# Redesigning a nanobody interface on a DUF302 domain protein

The target is a DUF302 domain-containing protein from Mycobacteriaceae, and the binder is a nanobody, a single antibody domain that grips with three variable loops (CDR1 to CDR3). Every structure and every binding outcome described here was computed; none was measured in the laboratory. Residues are numbered sequentially along each chain.

Target sequence: MTEAVTTTTSHVATRLDIATSVPFETFCDALESAAPRFQRGPIDDIAARGGSWDEVLAAVARNAPHGLMIFSSLEAAPLMATAGIATRATGYLIGNHTIAERMFRHDPLALLYAPLRMLVHADDDGNAVLSLDQPSTLFGSLEDPRITAVGRELDGKVRGLLHAMGIEAHFPTDGD

Starting nanobody: EVQLVESGGGLVQAGGSLRLSCVASGITISKSLIAWYRQPPGNERDWVATIIKDWINYADSVKGRFTVSRDNAKNTLYLQMNSLEPEDTATYYCWDLKYNIWGQGTLVTVSS

A model of the two together, with the target as the first chain:
């Protein structure tokens, strides 16, 4: 029997709940178009033939024109409907291997918070609410300024996607 | 290959109207998120309007004056611009979200 040693770290994370005023299904369609699903095949082909990191960067850029890809999604409504619950919500894991690499090289704990976890749910008017923990606050908990800087870049990518949909969202800064 | 081509820009007097076109190839406009942007001389690009299927949103500065519409048979998006002001002078672009593709732009000049 091996005795485990537990070390604890407490940190503050800021959760953003963004009321988009976009119909739920329309917002999910737009998000899934902006962040296409991860295509593993091209990455596996590069690895199999001993290709370079530059080839990985190029393949990822083709997969993710806005720098983000969906790795996983879970629609709550089909399962919840069997329990008589009509609430519409979809959870997403959204990220980019080449962005994660810039953090992982400094601290493997970056993969606890990458890919980003996002929730979209319908409010009472049927409009999408996007919820996520603000990336800069999660990655900032690792206390490495190089990783925190990538977290701030990810804040900008989420804001940029919303801005393209005509949605202005405030993301708190360190001085807020 | 995805391509967007804007047209319809020109010189117009303040209070006038113009209709811009964005002709798409390689994508189906009715199934796409397309946005209009504008870049005033010497300034950054500003968002003007977005259309997603039947949902349309406008920047506050153009609400009530600009209207987005489309012709699915021609795979063309339109920007009808009314009550033009000198501040509307800019190069106007259409943009596709999915592929992150811009058109070449069309210049609108509004003279006082």
């Amino acid at each position: 029997m091996t005795e485990a040693v537990t070390t604890t770290t407490s940190h503050v994370a800021t959760r953003l709940d963004i009321a988009t005023s976009v119909p739920f299904e329309t917002f999910c369609d737009a998000l899934e178009s902006a962040a296409p699903r991860f295509q593993r095949g091209p990455i596996d082909d590069i690895a199999a033939r001993g290709g370079s990191w530059d080839e990985v960067l190029a393949a990822v850029a083709r997969n993710a024109p806005h720098g983000l890809m969906i790795f996983s999604s879970l629609e709550a409504a089909p399962l919840m409907a069997t329990a008589g619950i009509a609430t519409r919500a979809t959870g997403y894991l959204i990220g980019n291997h080449t962005i994660a690499e810039r953090m992982f090289r400094h601290d493997p704990l970056a993969l606890l918070y990458a890919p980003l976890r996002m929730l979209v749910h319908a409010d009472d008017d049927g409009n999408a609410v996007l919820s996520l923990d603000q990336p800069s606050t999660l990655f900032g908990s690792l206390e490495d300024p190089r990783i925190t800087a990538v977290g701030r870049e990810l804040d900008g990518k989420v804001r940029g996607l919303l801005h393209a949909m005509g949605i202005e969202a405030h993301f708190p800064t360190d001085g807020d | 290959e995805v391509q967007l081509v804007e047209s319809g820009g020109g010189l117009v007097q303040a209070g006038g109207s113009l209709r811009l076109s964005c002709v798409a190839s390689g994508i189906t406009i009715s199934k796409s998120l397309i946005a209009w942007y504008r870049q005033p001389p010497g300034n950054e690009r500003d968002w003007v309007a977005t259309i997603i299927k039947d949902w349309i949103n406008y920047a506050d500065s153009v609400k009530g004056r600009f209207t987005v519409s489309r012709d699915n048979a021609k795979n063309t998006l339109y920007l009808q611009m009314n009550s033009l002001e000198p501040e509307d002078t800019a190069t106007y672009y259409c943009w596709d979200l999915k592929y992150n593709i811009w058109g070449q732009g069309t210049l609108v000049t509004v003279s006082s």

The site poses a problem of scarce handles. Two target helices supply mostly small side chains: Thr26, Asp29, Ala30, Ser33 and Ala34 from one, His163, Ala164 and Met165 from the other. Loops add Val22, Pro23, Pro65, His66 and Gly166. Only Asp29 carries a full negative charge, so a binder must rely largely on close packing and on hydrogen bonds to exposed backbone. In the starting nanobody, Leu33 (CDR1) packed against Met165. From CDR2, Lys53 formed a salt bridge with Asp29, and the side chains of Thr50 and Asn57 hydrogen-bonded to the backbone of Ala164 and Gly166. From CDR3, Trp95 and Leu97 covered His66. This was the first working design.

1. The first round paired two neighboring CDR3 substitutions, Lys98 to Ile and Tyr99 to Phe. Lys98 had packed against the target's Ser33, while Tyr99 had made only marginal contact with Pro65. For this pair, predicted binding to the target was lower, and the starting nanobody remained the working design. Neither new side chain could be placed with confidence. Ile98 gave up a positive charge beside a polar serine, which may have contributed, but the two changes were not separated.

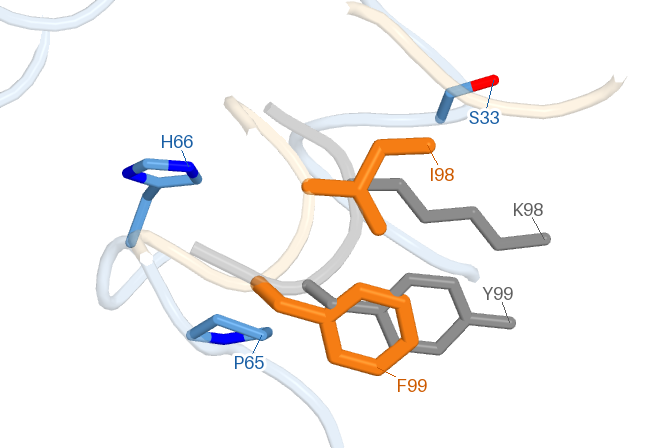
Lys98 to Ile and Tyr99 to Phe, with the old side chains in gray, the new ones in orange and the target's Ser33, Pro65 and His66 in blue. In every panel, a dashed line is a polar contact in that particular model; the text counts only contacts that most of the models share.

2. The second round made one CDR2 substitution, Lys53 to Tyr. Lys53 had formed the salt bridge with the target's Asp29, the one acidic group in the site. Predicted affinity for the variant went down, and the working design was unchanged. No reliable placement was obtained for Tyr53. The likeliest reason is the loss of the charge pairing, since tyrosine is neutral and can offer an acid a hydrogen bond at most.

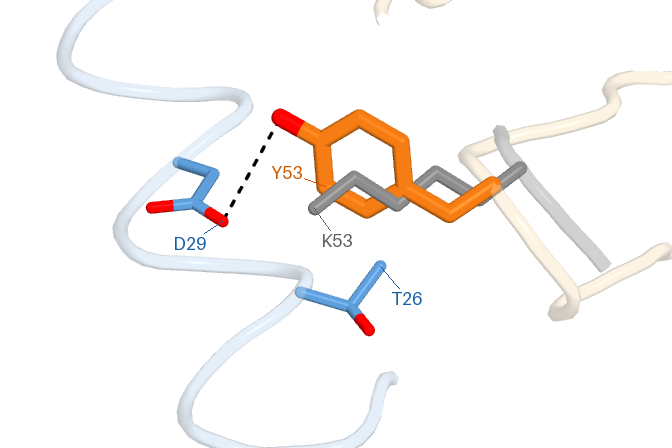
Lys53 to Tyr beside the target's Thr26 and Asp29.

3. Round 3 combined Ile52 to Tyr and Lys53 to Asn in CDR2 with Trp95 to Asn in CDR3. Ile52 had packed against Thr26, Lys53 had paired with Asp29, and Trp95 had lain against His66 and Ala164. In short, the trio was predicted to push binding downward, and it was not carried forward. The new contacts were not resolved. Together the substitutions removed a charge and a large aromatic surface, a plausible cause, though the round cannot say which loss mattered most.

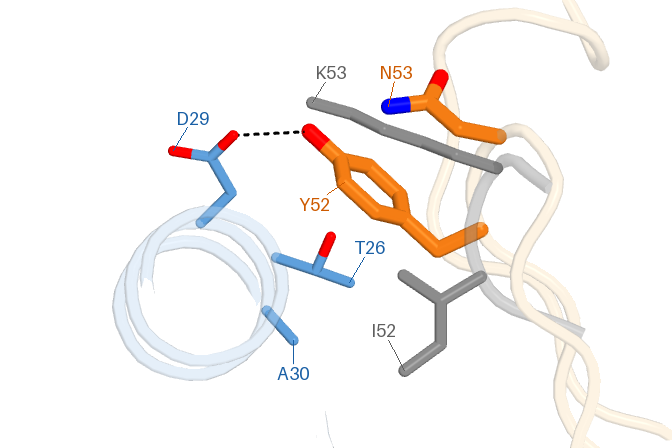
Ile52 to Tyr and Lys53 to Asn beside the target's Thr26, Asp29 and Ala30.

4. Round 4 changed one position in each loop: Leu33 to Tyr, Asn57 to Tyr and Lys98 to Gln. Leu33 had packed on Met165, the side chain of Asn57 had hydrogen-bonded to the backbone of Gly166, and Lys98 had rested on Ser33. The triple variant probably binds less strongly, according to the prediction, so the starting nanobody stayed in place. None of the three new side chains had a dependable position. Exchanging the compact Asn57 for a bulky tyrosine may have cost the Gly166 hydrogen bond, but the effects remain entangled.

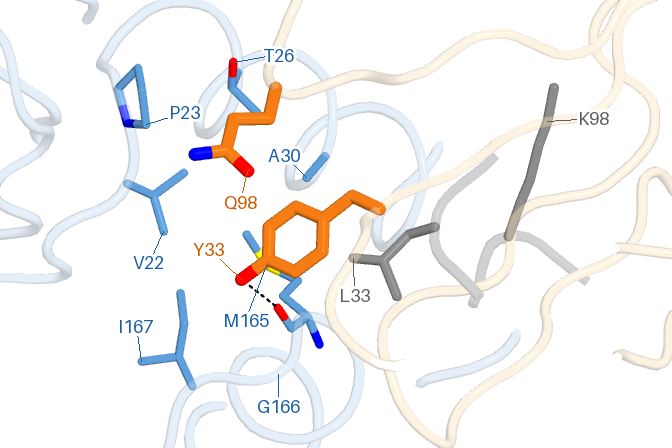
Leu33 to Tyr and Lys98 to Gln, near target residues including Ala30, Met165 and Gly166.

5. Round 5 returned to CDR3 with Leu97 to Val and Tyr99 to Asn. Leu97 had packed on Ala34 and His66, and its backbone had hydrogen-bonded to His66; Tyr99 had only grazed Pro65. The model suggested that the pair greatly enhanced recognition of the target, and the double variant became the working design. Val97 kept the backbone hydrogen bond and both packing contacts and added Ala164. Asn99 had no steady contact. Elsewhere, Leu33 now reached Ala30, Thr50 packed on Gly166 and Asn100 packed on Pro65. A smaller residue at 97 may have let the surfaces settle closer together, although the pair was never split.

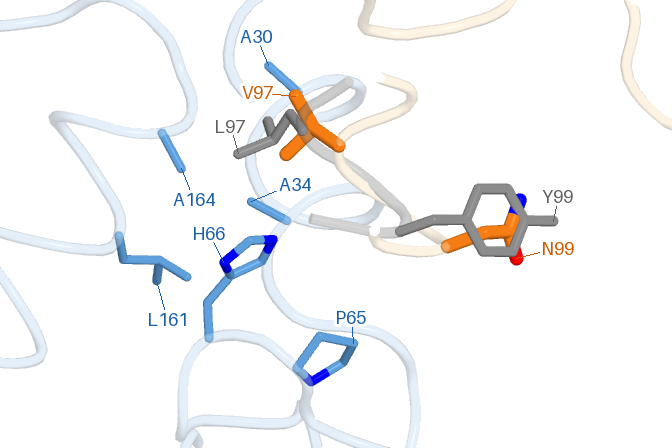
Leu97 to Val and Tyr99 to Asn, near target residues including Ala34, Pro65, His66 and Ala164.

6. Round 6 introduced Leu33 to Trp, Thr50 to Asp and Asn57 to Asp. In the new working design Leu33 packed on Ala30, Ser33 and Met165, Thr50 packed on Gly166, and the side chain of Asn57 hydrogen-bonded to the Gly166 backbone. When binding to the target was assessed, the variant was predicted to bind far less strongly than the working design, which was retained. No trustworthy contacts emerged for the new residues. The round added one very large side chain and two negative charges to a close-packed region, and either could be responsible.

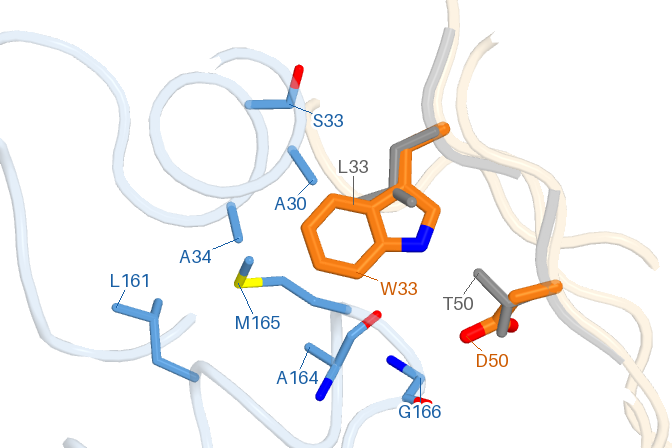
Leu33 to Trp and Thr50 to Asp, laid onto the earlier design's pose, near target residues including Ala30, Ser33, Met165 and Gly166.

7. Round 7 tested Ile52 to Leu alone. Ile52, in CDR2, packed on the target's Asp29 and Ala30. For this substitution, predicted binding was essentially steady, and the working design kept its isoleucine. Leu52 made the same two contacts, while Thr50 lost its packing on Gly166. The two side chains are isomers, equal in size and equally greasy, which probably explains the small effect.

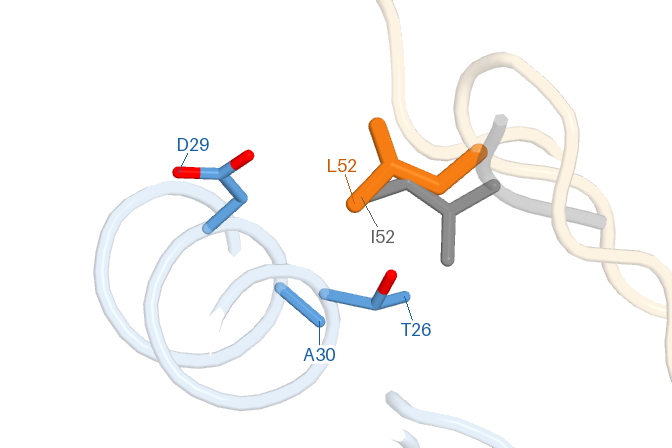
Ile52 to Leu beside the target's Thr26, Asp29 and Ala30.

8. Round 8 tested Thr50 to Ile, also in CDR2. Thr50 packed on Gly166, close to where Leu33 and Asn57 made their own contacts. Predicted affinity for the variant went down sharply, and threonine was kept. Ile50 packed on Met165 instead. Leu33 lost its contact with that methionine, and Asn57 lost its hydrogen bond to the Gly166 backbone. The bulkier, wholly apolar isoleucine seems to have displaced its neighbors' contacts.

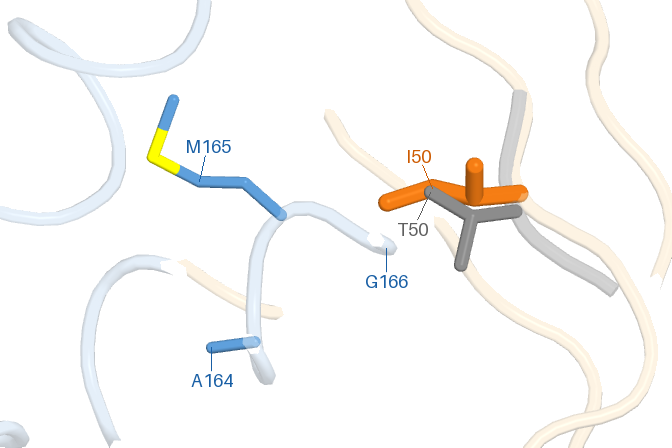
Thr50 to Ile beside the target's Ala164, Met165 and Gly166.

9. Round 9 placed Lys53 to Tyr, the substitution of round 2, in the newer background with Val97 and Asn99. Lys53 still formed its salt bridge with Asp29. In essence, the change was now predicted to push binding upward, and Tyr53 entered the working design. Its side chain packed on Thr26 and Asp29 and also hydrogen-bonded to Asp29. The broad ring and its hydroxyl group may together have repaid the lost charge pairing. Why the same substitution fared differently on the starting nanobody is not explained by the contacts, but the background clearly mattered.

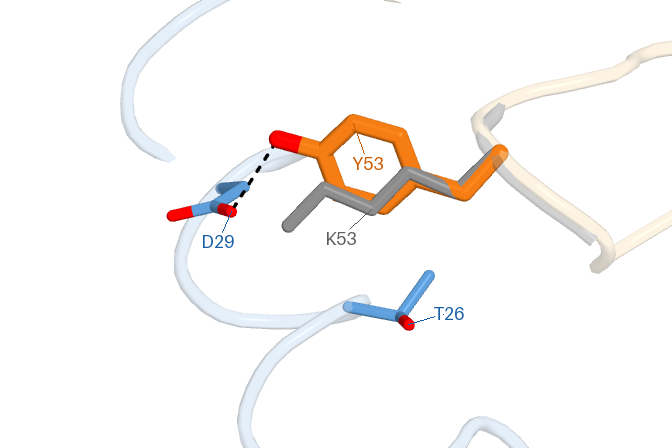
Lys53 to Tyr in the newer background, beside the target's Thr26 and Asp29.

10. Round 10 shortened a CDR1 side chain, Leu33 to Val. Leu33 packed on Ala30, Ser33 and Met165, touching both target helices. The variant probably binds much less strongly, by prediction, and leucine stayed. Val33 had no confidently modelled contacts. Valine is one carbon smaller, so it probably fills the space between the helices less completely.

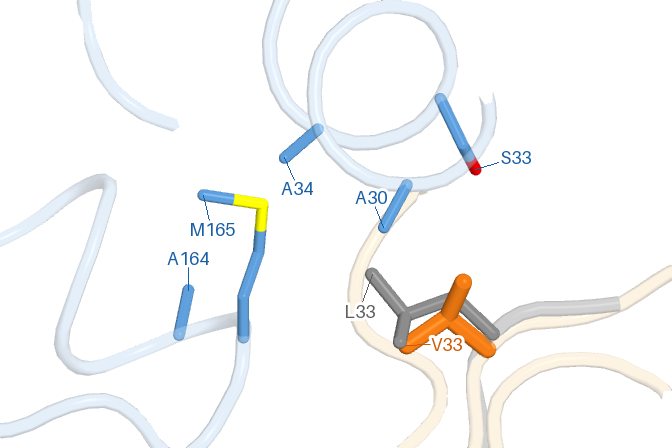
Leu33 to Val, near target residues including Ala30, Ser33 and Met165.

11. Round 11 tested Asn100 to Arg near the end of CDR3. Asn100 packed on the target's Pro65. The model suggested that this substitution severely hindered recognition of the target, and asparagine was retained. Where Arg100 would sit remained uncertain. A long, charged side chain gains little from an apolar proline and may not have fitted where a short one had.

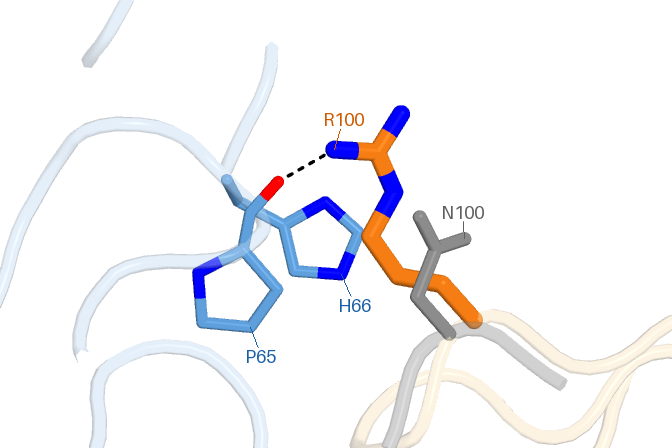
Asn100 to Arg beside the target's Pro65 and His66.

12. Round 12 combined Ile52 to Val, Tyr53 to Trp and Lys98 to Glu. Ile52 packed on Asp29 and Ala30, Tyr53 packed on Thr26 and Asp29 and hydrogen-bonded to Asp29, and Lys98 packed on Ser33. Assessed for binding to the target, the triple variant was predicted to be far weaker than the working design, which did not change. No firm contacts could be assigned to the new side chains. Reversing the charge at 98, on a surface that includes acidic Asp29, is one possible cause, but the round does not isolate it.

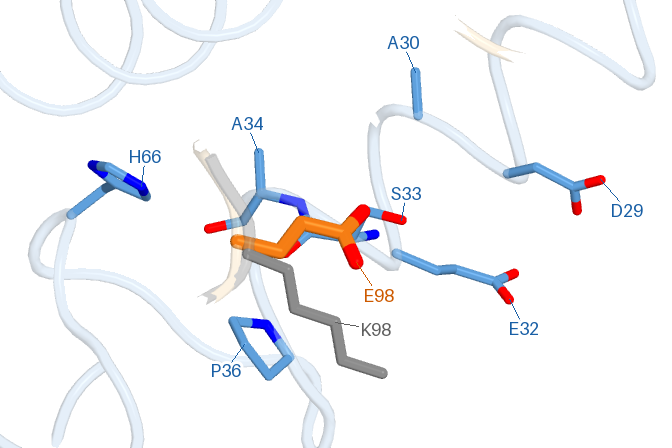
Lys98 to Glu, laid onto the earlier design's pose, near target residues including Asp29, Ser33 and His66.

13. Round 13 tested Val97 to Phe in CDR3. Val97 packed on Ala34, His66 and Ala164, and its backbone hydrogen-bonded to His66. For this substitution, predicted binding was far lower, and valine was kept. Phe97 could not be positioned reliably. The probable reason is size: a phenyl ring needs much more room than valine beside two alanines.

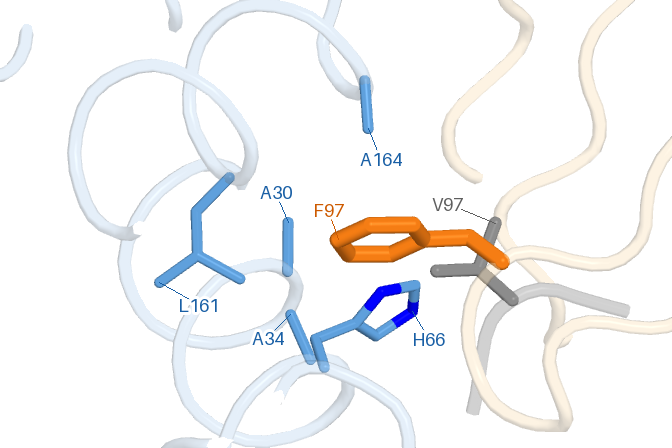
Val97 to Phe, near target residues including Ala34, His66 and Ala164.

14. Round 14 joined Ile34 to Met in CDR1, Ile52 to Leu in CDR2 and Asn100 to Ser in CDR3. Ile34 had no steady target contact, Ile52 packed on Asp29 and Ala30, and Asn100 packed on Pro65. Predicted affinity for the triple variant went up, and it became the working design. Met34 still made no steady contact, Leu52 added Thr26 to its earlier partners, and Ser100 kept Pro65, while Val97 lost Ala34. The extra Thr26 packing may have helped, but the gain belongs to the trio.

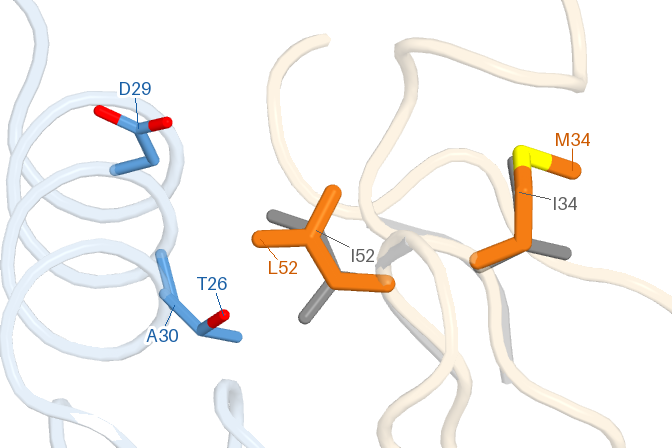
Ile34 to Met and Ile52 to Leu, with the target's Thr26, Asp29 and Ala30.

15. Round 15 tested Asn99 to Leu in CDR3. Asn99 made only slight contact with Pro65. In short, the substitution was predicted to push binding nowhere in particular, and asparagine stayed. Leu99 touched Pro65 just as lightly, although Val97 regained its packing on Ala34. A side chain so little engaged with the target probably has little influence on binding.

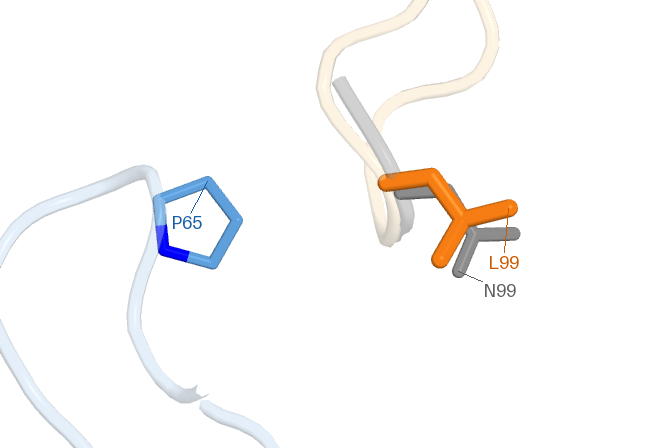
Asn99 to Leu beside the target's Pro65.

The best design overall was therefore the product of round 14, predicted to bind far more strongly than the starting nanobody. It carries Met34, Leu52, Tyr53, Val97, Asn99 and Ser100.

Final nanobody: EVQLVESGGGLVQAGGSLRLSCVASGITISKSLMAWYRQPPGNERDWVATILYDWINYADSVKGRFTVSRDNAKNTLYLQMNSLEPEDTATYYCWDVKNSIWGQGTLVTVSS

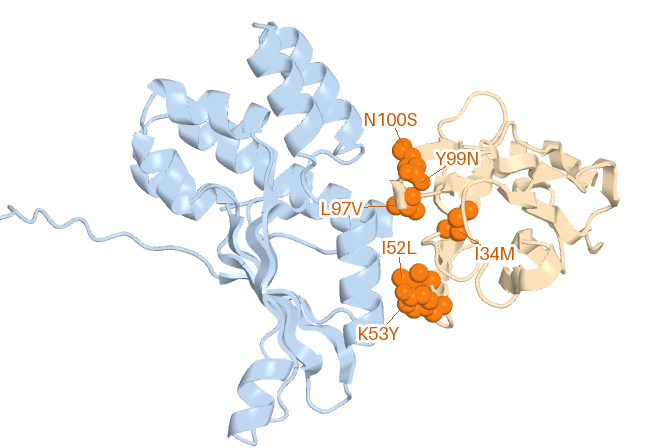
The whole final complex, with the target in pale blue, the nanobody in pale orange and the side chains that differ from the start as orange spheres.

What this target wants, as far as the predictions go, is a closely fitted, mostly uncharged surface. They favor leucine at 33, where it packs against both helices; valine alone was much poorer, and tyrosine and tryptophan appeared only in losing combinations. At 50 they favor the small, polar threonine over isoleucine. Position 52 accepts isoleucine or leucine. At 53, tyrosine suits Thr26 and Asp29 in the later background, whereas lysine served better in the original one. Asn57 is worth keeping for its side-chain hydrogen bond to the Gly166 backbone, and Trp95 for its cover of His66 and Ala164, though both were changed only alongside other residues.

In CDR3, position 97 calls for a compact apolar residue: valine was favored over phenylalanine, and its advantage over leucine was seen only together with the change at 99. Lys98 is best left alone, since every combination that replaced it lost, though none tested it singly. Position 99 is permissive between asparagine and leucine. Position 100 favors a short polar residue, asparagine or serine, against Pro65. The predictions advise most clearly against added bulk at 50 and 97, a shortened side chain at 33 and a long, charged one at 100.